The target is a YCII-related domain-containing protein from Bacillales.

Target sequence: MKFVIHFTTGTAWKQGQPHWKQGLVPHREYVREALAKGILIAGGPFMDHTGGLIILEVDSIEEAQEFAENDPAVIDKKFEAAIYPWEPLEGIFN

Starting nanobody, numbered sequentially along the chain: DVQLVESGGGLVQPGGSLRLSCAASESIFSGNAMAWYRQGPGEQRELVAVITTSGNAFYADSVKGRFTISRDNAKNMVYLLMSNLRPEDTAVYYCNRNRDAPWGQGTQVTVSS

The predicted pose of the binder on its target:
Amino acid sequence: MKFVIHFTTGTAWKQGQPHWKQGLVPHREYVREALAKGILIAGGPFMDHTGGLIILEVDSIEEAQEFAENDPAVIDKKFEAAIYPWEPLEGIFN
Amino acid sequence: DVQLVESGGGLVQPGGSLRLSCAASESIFSGNAMAWYRQGPGEQRELVAVITTSGNAFYADSVKGRFTISRDNAKNMVYLLMSNLRPEDTAVYYCNRNRDAPWGQGTQVTVSS
Repeated sequence: MKFVIHFTTGTAWKQGQPHWKQGLVPHREYVREALAKGILIAGGPFMDHTGGLIILEVDSIEEAQEFAENDPAVIDKKFEAAIYPWEPLEGIFN
Repeated sequence: DVQLVESGGGLVQPGGSLRLSCAASESIFSGNAMAWYRQGPGEQRELVAVITTSGNAFYADSVKGRFTISRDNAKNMVYLLMSNLRPEDTAVYYCNRNRDAPWGQGTQVTVSS
């Protein structure tokens, strides 16, 4: 099943600073590892520095929630994560 | 009531090593990723390392390659092995499941020649 995770800025986000000044190296490595494991379909930051989006392929919403809770950026309160079960139209994601 | 107890800090020379330990209550540790934070004088608490529930580790850029986080799920323990220590590593070190309360007393690490 596919899940969209929408990241928005959390309480520890440094207002007025771009994403590369937020201390997100552990988060980027976490996402890169998900790609290497084949569970990350797509993702990246929004160009307006308000957050980002990733698309997961996992078996359940519980797995998507666990993925988000283990994310260093969510742990560190740099991001909040909202999870949406997602059914893509016929195209490159199916 | 004590939920987080950090230990293992001390005074060490540059290039030296220390191993920090954290005893966490079941309610904080069980089913959660665990992290180490540090706070230098006059600074905000910063994330140092995260270890996920499955044991995967992620590090702040400033400590990558020098520090190793680990966990013992049977004992509700988290560890931070610090090597090649530098003066800028001087801080009080805290463990937690995230950035929010509660916090332990922390353990002081001082790197000085």

Nothing was measured in a lab: every structure and every effect on binding described here is a computed prediction.

The first design made the swap Phe58Met in the binder's CDR2. The phenylalanine lay against Pro26, Glu29, Tyr30, Glu33 and Pro72, all in helices of the target. The swap was predicted to impair binding, and badly. No reliable pose emerged, so the methionine's contacts were unknown. Methionine is hydrophobic too, but a flexible chain may be a poor substitute for a flat, rigid ring resting against prolines and a tyrosine.

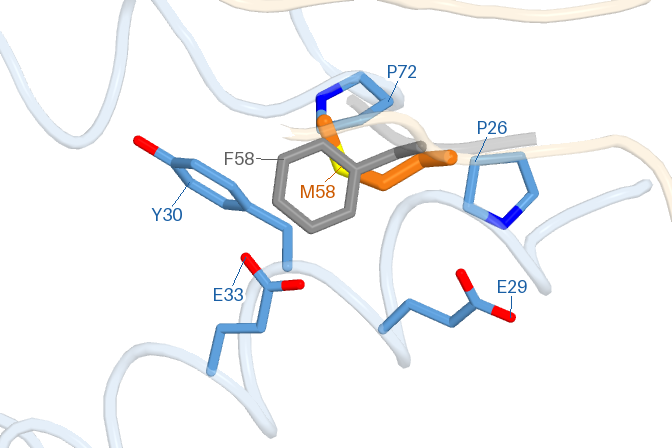
Phe58Met beside target Pro26, Glu29, Tyr30, Glu33 and Pro72, with the old side chain in gray, the new one in orange and the target's residues in blue. Dashes in these pictures mark polar contacts in a single prediction; a bond that most other predictions lack is treated as absent in the text.

Thr53Ser, also in CDR2, changed a residue that hydrogen-bonded to the target's Glu66 and Asn70, with a further bond from its backbone to Asn70. The predicted result was a large loss relative to the starting design, and the variant could not be placed with confidence. Serine keeps the hydroxyl, so threonine's methyl group may have helped hold it in a good orientation.

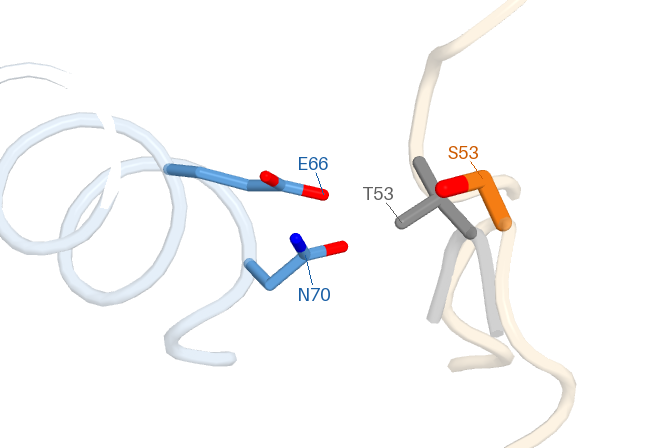
Thr53Ser, overlaid on the earlier pose, with target Glu66 and Asn70.

Next the binder was changed by Val50Met, at a CDR2 position that sat against the target's Pro72. What followed in the prediction was severe impairment. The complex had no dependable structure to inspect, but a longer side chain could well have crowded a spot that compact valine already filled.

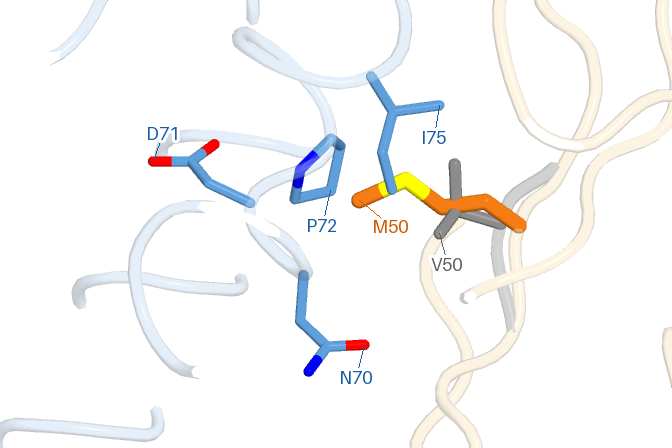
Val50Met, overlaid on the earlier pose, with target Asn70, Asp71, Pro72 and Ile75.

Phe58Lys put a positive charge in place of the ring that touched the target's Pro26, Glu29, Tyr30, Glu33 and Pro72. Predicted binding went sharply down, and the pose became uncertain. Lysine could in principle pair with either glutamate, but any such attraction apparently did not make up for the lost aromatic surface.

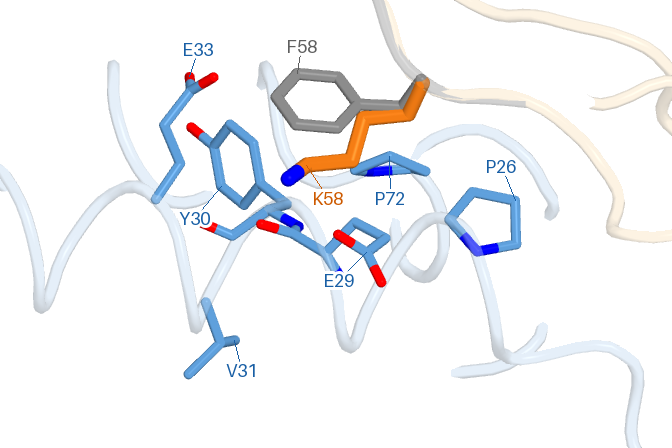
Phe58Lys, overlaid on the earlier pose, with target Pro26, Glu29, Tyr30, Val31, Glu33 and Pro72.

In CDR1, Ala33Val enlarged a small side chain that rested on the target's Ile75. With this swap, the binder was expected to bind much less tightly. No convincing complex was found. Valine is normally a good partner for isoleucine, which suggests that there was too little room for two more methyl groups.

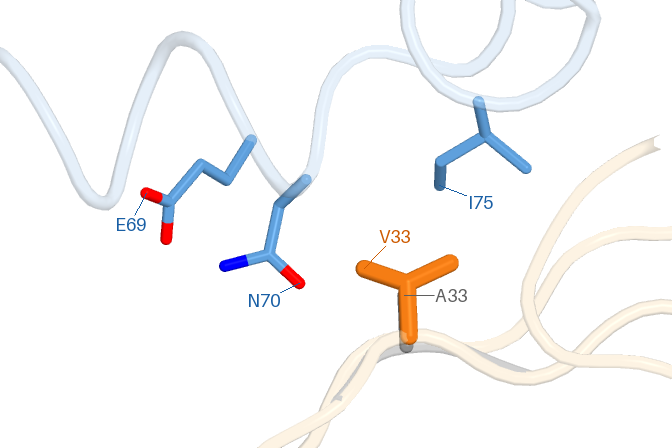
Ala33Val, overlaid on the earlier pose, with target Glu69, Asn70 and Ile75.

Arg99Lys altered a busy CDR3 residue. The arginine touched the target's Ala12, Asp76 and Lys77, formed a salt bridge with Asp76 and hydrogen-bonded to that residue's backbone. Its own backbone bonded to that of Ile75, and its charge sat near the like charge of the target's Lys78. The predicted effect of the swap was far weaker binding, and no pose could be trusted. Lysine retained the possible repulsion from Lys78, while its single amine may have been unable to reproduce arginine's hydrogen bonds.

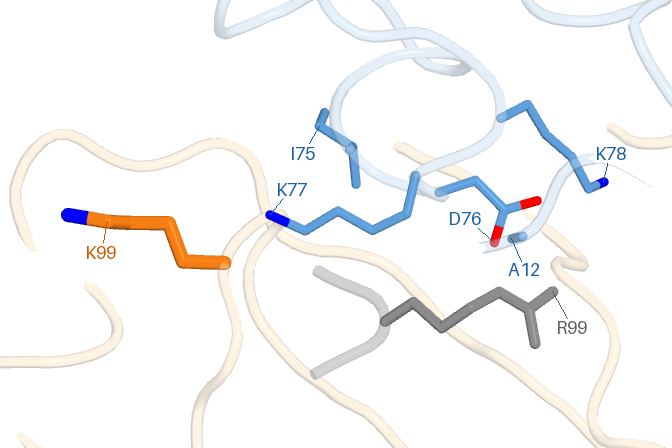
Arg99Lys, overlaid on the earlier pose, with target Ala12, Ile75, Asp76, Lys77 and Lys78.

Arg99Asn replaced the same arginine, with its salt bridge to Asp76 and its closeness to Lys78, by a short, neutral amide. This was predicted to improve binding. The asparagine kept the hydrogen bonds to the backbones of the target's Ile75 and Asp76, made a hydrogen bond to Asp76 in place of the salt bridge, and still lay against Asp76 and Lys77. The Ala12 contact disappeared. Elsewhere, binder Tyr37 lost its hydrogen bond to Asp76, and binder Asp100 lost its salt bridge with Lys77.

A plausible reading is that the amide satisfied this site's hydrogen bonding without bringing a positive charge up to two target lysines. This became the best design so far, and Asn99 was carried forward.

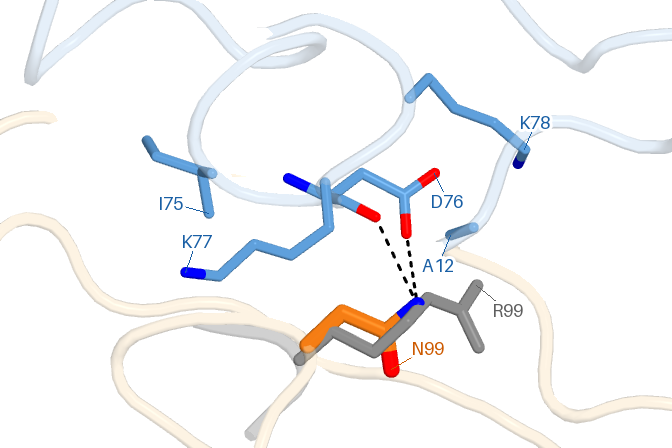
Arg99Asn with target Ala12, Ile75, Asp76, Lys77 and Lys78.

On that new background, Phe58Asp exchanged the ring lying on the target's helices for a short acidic group. The computed result was a large loss relative to the best design so far, with no well-defined pose. Aspartate would cover little of Pro26, Tyr30 and Pro72, and Glu29 and Glu33 would probably repel it.

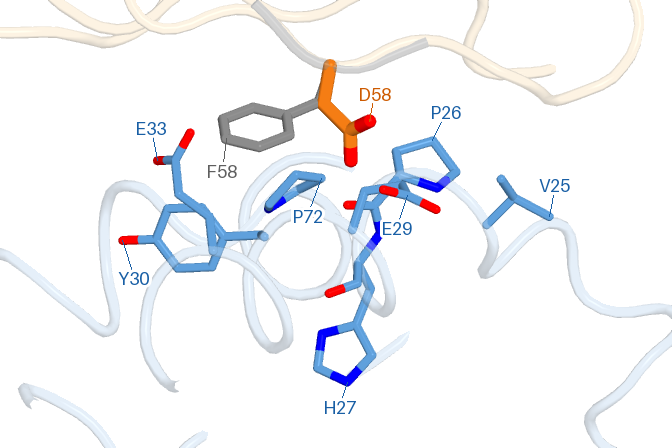
Phe58Asp, overlaid on the earlier pose, with target Val25, Pro26, His27, Glu29, Tyr30, Glu33 and Pro72.

The binder was then changed by Thr52Ser, at a CDR2 residue that leaned on the target's Asn70. Heavy impairment was predicted, and the binder's placement was left in doubt. As at position 53, only a methyl group had been removed. It may have supplied packing against Asn70 or helped keep the loop in shape.

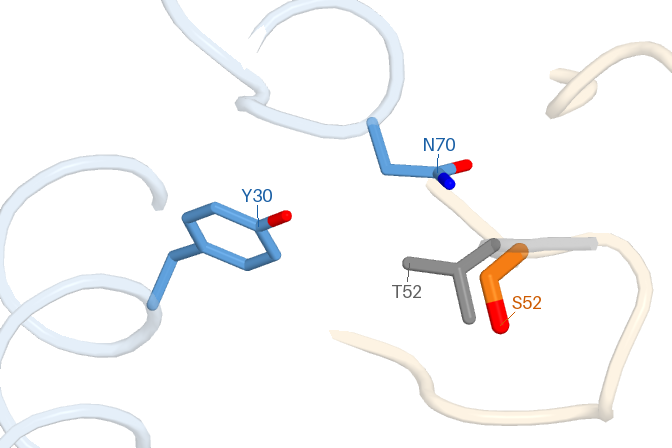
Thr52Ser, overlaid on the earlier pose, with target Tyr30 and Asn70.

Ala33Ser added a hydroxyl to the binder's small contact with target Ile75. Modelled binding fell steeply against the best design so far, and the pose was unreliable. Isoleucine's side chain offers a hydroxyl nothing to bond with. Taken with the valine result, this suggested a site that needs something both tiny and nonpolar.

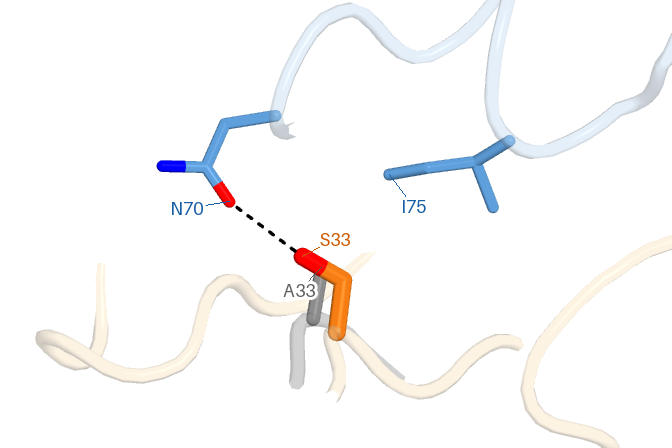
Ala33Ser with target Asn70 and Ile75.

Asn99Tyr brought a large aromatic residue to the CDR3 position that hydrogen-bonded to the target's Ile75 and Asp76 and touched Lys77. The binder was expected to bind far less tightly, and no credible complex emerged. Being neutral was apparently not enough here. The bulky ring probably could not fit while preserving the amide's close hydrogen bonds.

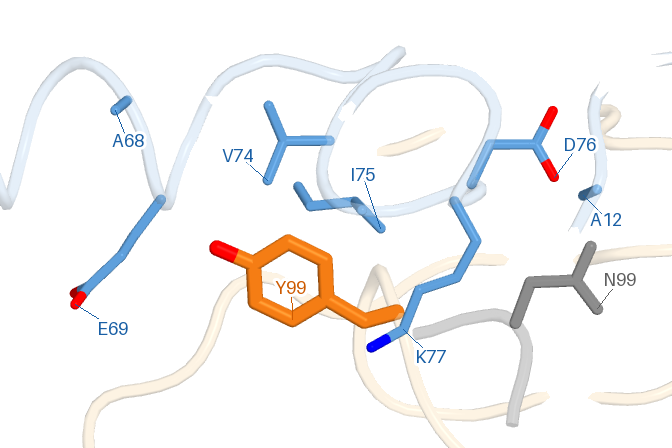
Asn99Tyr, overlaid on the earlier pose, with target Ala12, Ala68, Glu69, Val74, Ile75, Asp76 and Lys77.

Phe58Val tried a small, branched hydrophobic residue where the ring met the target's Pro26, Glu29, Tyr30, Glu33 and Pro72. The computed effect was much weaker binding. With the pose unresolved, the reason can only be inferred, but valine seems too short to span that patch.

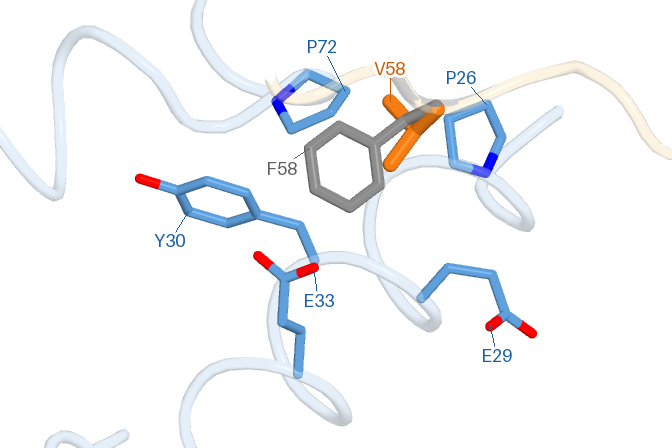
Phe58Val, overlaid on the earlier pose, with target Pro26, Glu29, Tyr30, Glu33 and Pro72.

Asn98Glu introduced a negative charge at a CDR3 residue nestled against the target's Ile75 and Lys77. It was predicted to impair binding severely. A salt bridge with Lys77 was conceivable, but there was no trustworthy structure to show one. The longer, charged side chain may have sat poorly next to nonpolar Ile75.

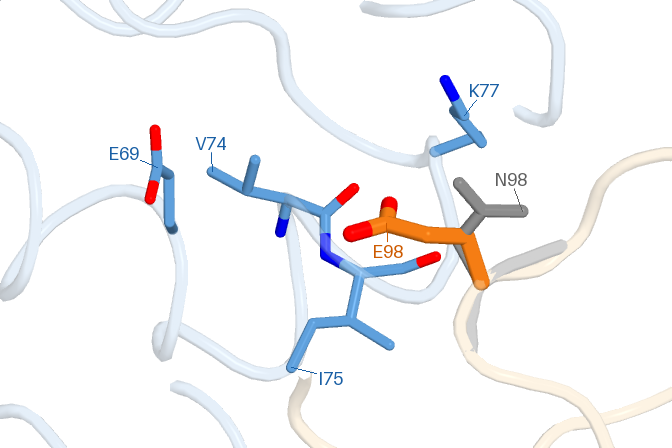
Asn98Glu, overlaid on the earlier pose, with target Glu69, Val74, Ile75 and Lys77.

Asp100Asn removed the charge from a CDR3 residue that by then only grazed the target's Lys77. The prediction was a large loss relative to the best design so far, with no secure pose. So slight a contact did not explain this, although longer-range attraction to the lysine or an effect on the loop's shape could have contributed.

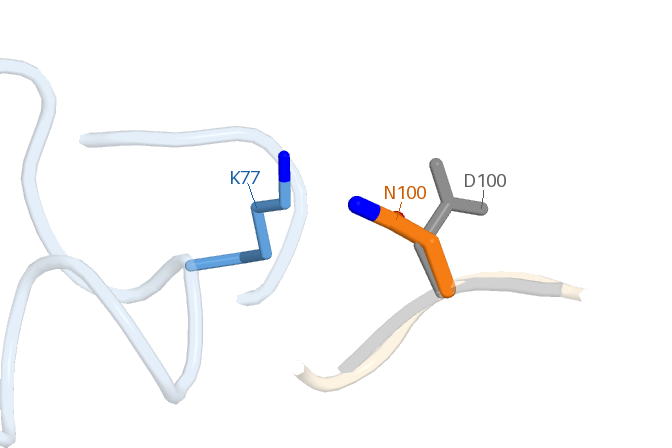
Asp100Asn, overlaid on the earlier pose, with target Lys77.

The binder was next changed by Asn32Lys, at a CDR1 position with no consistent contact with the target. What followed was a predicted enhancement of binding. The lysine made no lasting contact either, so the contacts did not account for the gain. It might have influenced the conformation of CDR1 or been drawn from a distance to the target's acidic surface. This became the best design so far, carrying both Lys32 and Asn99.

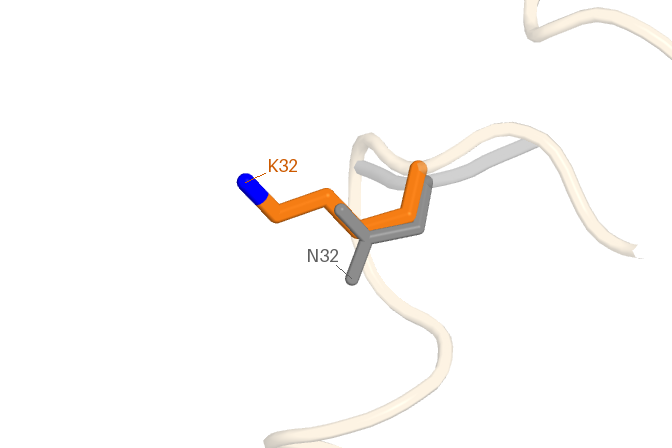
Asn32Lys, with no target residue close enough to be drawn.

Phe58Leu placed a sizeable aliphatic side chain where the ring touched the target's Pro26, Glu29, Tyr30, Glu33 and Pro72. Predicted binding dropped far below that of the best design so far, and the complex could not be modelled confidently. Along with methionine and valine, leucine suggested that hydrophobicity alone could not replace the ring's broad, flat shape.

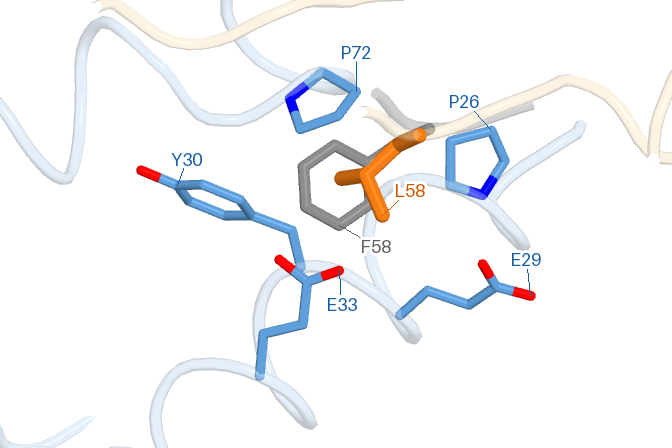
Phe58Leu with target Pro26, Glu29, Tyr30, Glu33 and Pro72.

The best design overall was therefore the starting nanobody with Arg99Asn and Asn32Lys. It was predicted to bind far better than the start, and its interface was modelled with confidence.

Final sequence: DVQLVESGGGLVQPGGSLRLSCAASESIFSGKAMAWYRQGPGEQRELVAVITTSGNAFYADSVKGRFTISRDNAKNMVYLLMSNLRPEDTAVYYCNRNNDAPWGQGTQVTVSS

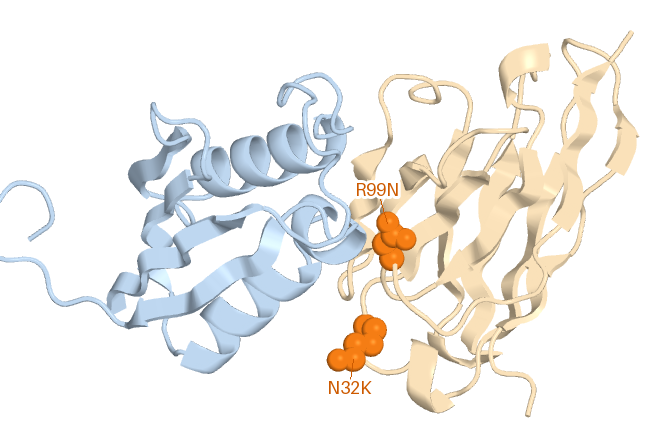
The whole final complex, with the target in pale blue, the binder in pale orange and the side chains that differ from the start as orange spheres.

For this target, the predictions favored a close fit to a largely helical surface. CDR2 carried much of the interface. It called for the aromatic ring of Phe58 over the target's Pro26, Tyr30, Pro72 and nearby glutamates, compact Val50 against Pro72 and Ile75, and threonines at 52 and 53 to pack on Asn70 and hydrogen-bond to Glu66 and Asn70. Around the target's Ile75, Asp76 and Lys77, the preferred binder residues were a tiny, nonpolar Ala33 and short, neutral amides at 98 and 99. Asp100 and Lys32 were also favored, for reasons the contacts left unclear.

Other binder contacts in the final model went untested: Asn56 bonded to the target's Glu33, and in the framework Tyr37 bonded to the backbone of Ile75, Leu47 lay against Pro26 and Asp76, and Asp61 touched Val25.

The predictions argued against giving up the ring at 58, trimming either threonine to serine, adding bulk at 33 or 50, adding a hydroxyl at 33, putting lysine or tyrosine at 99, and neutralizing Asp100. Placing a charge near an opposite one on the target, as with Lys58 or Glu98, also fared poorly, which suggests that shape and well-placed hydrogen bonds mattered more here than extra salt bridges.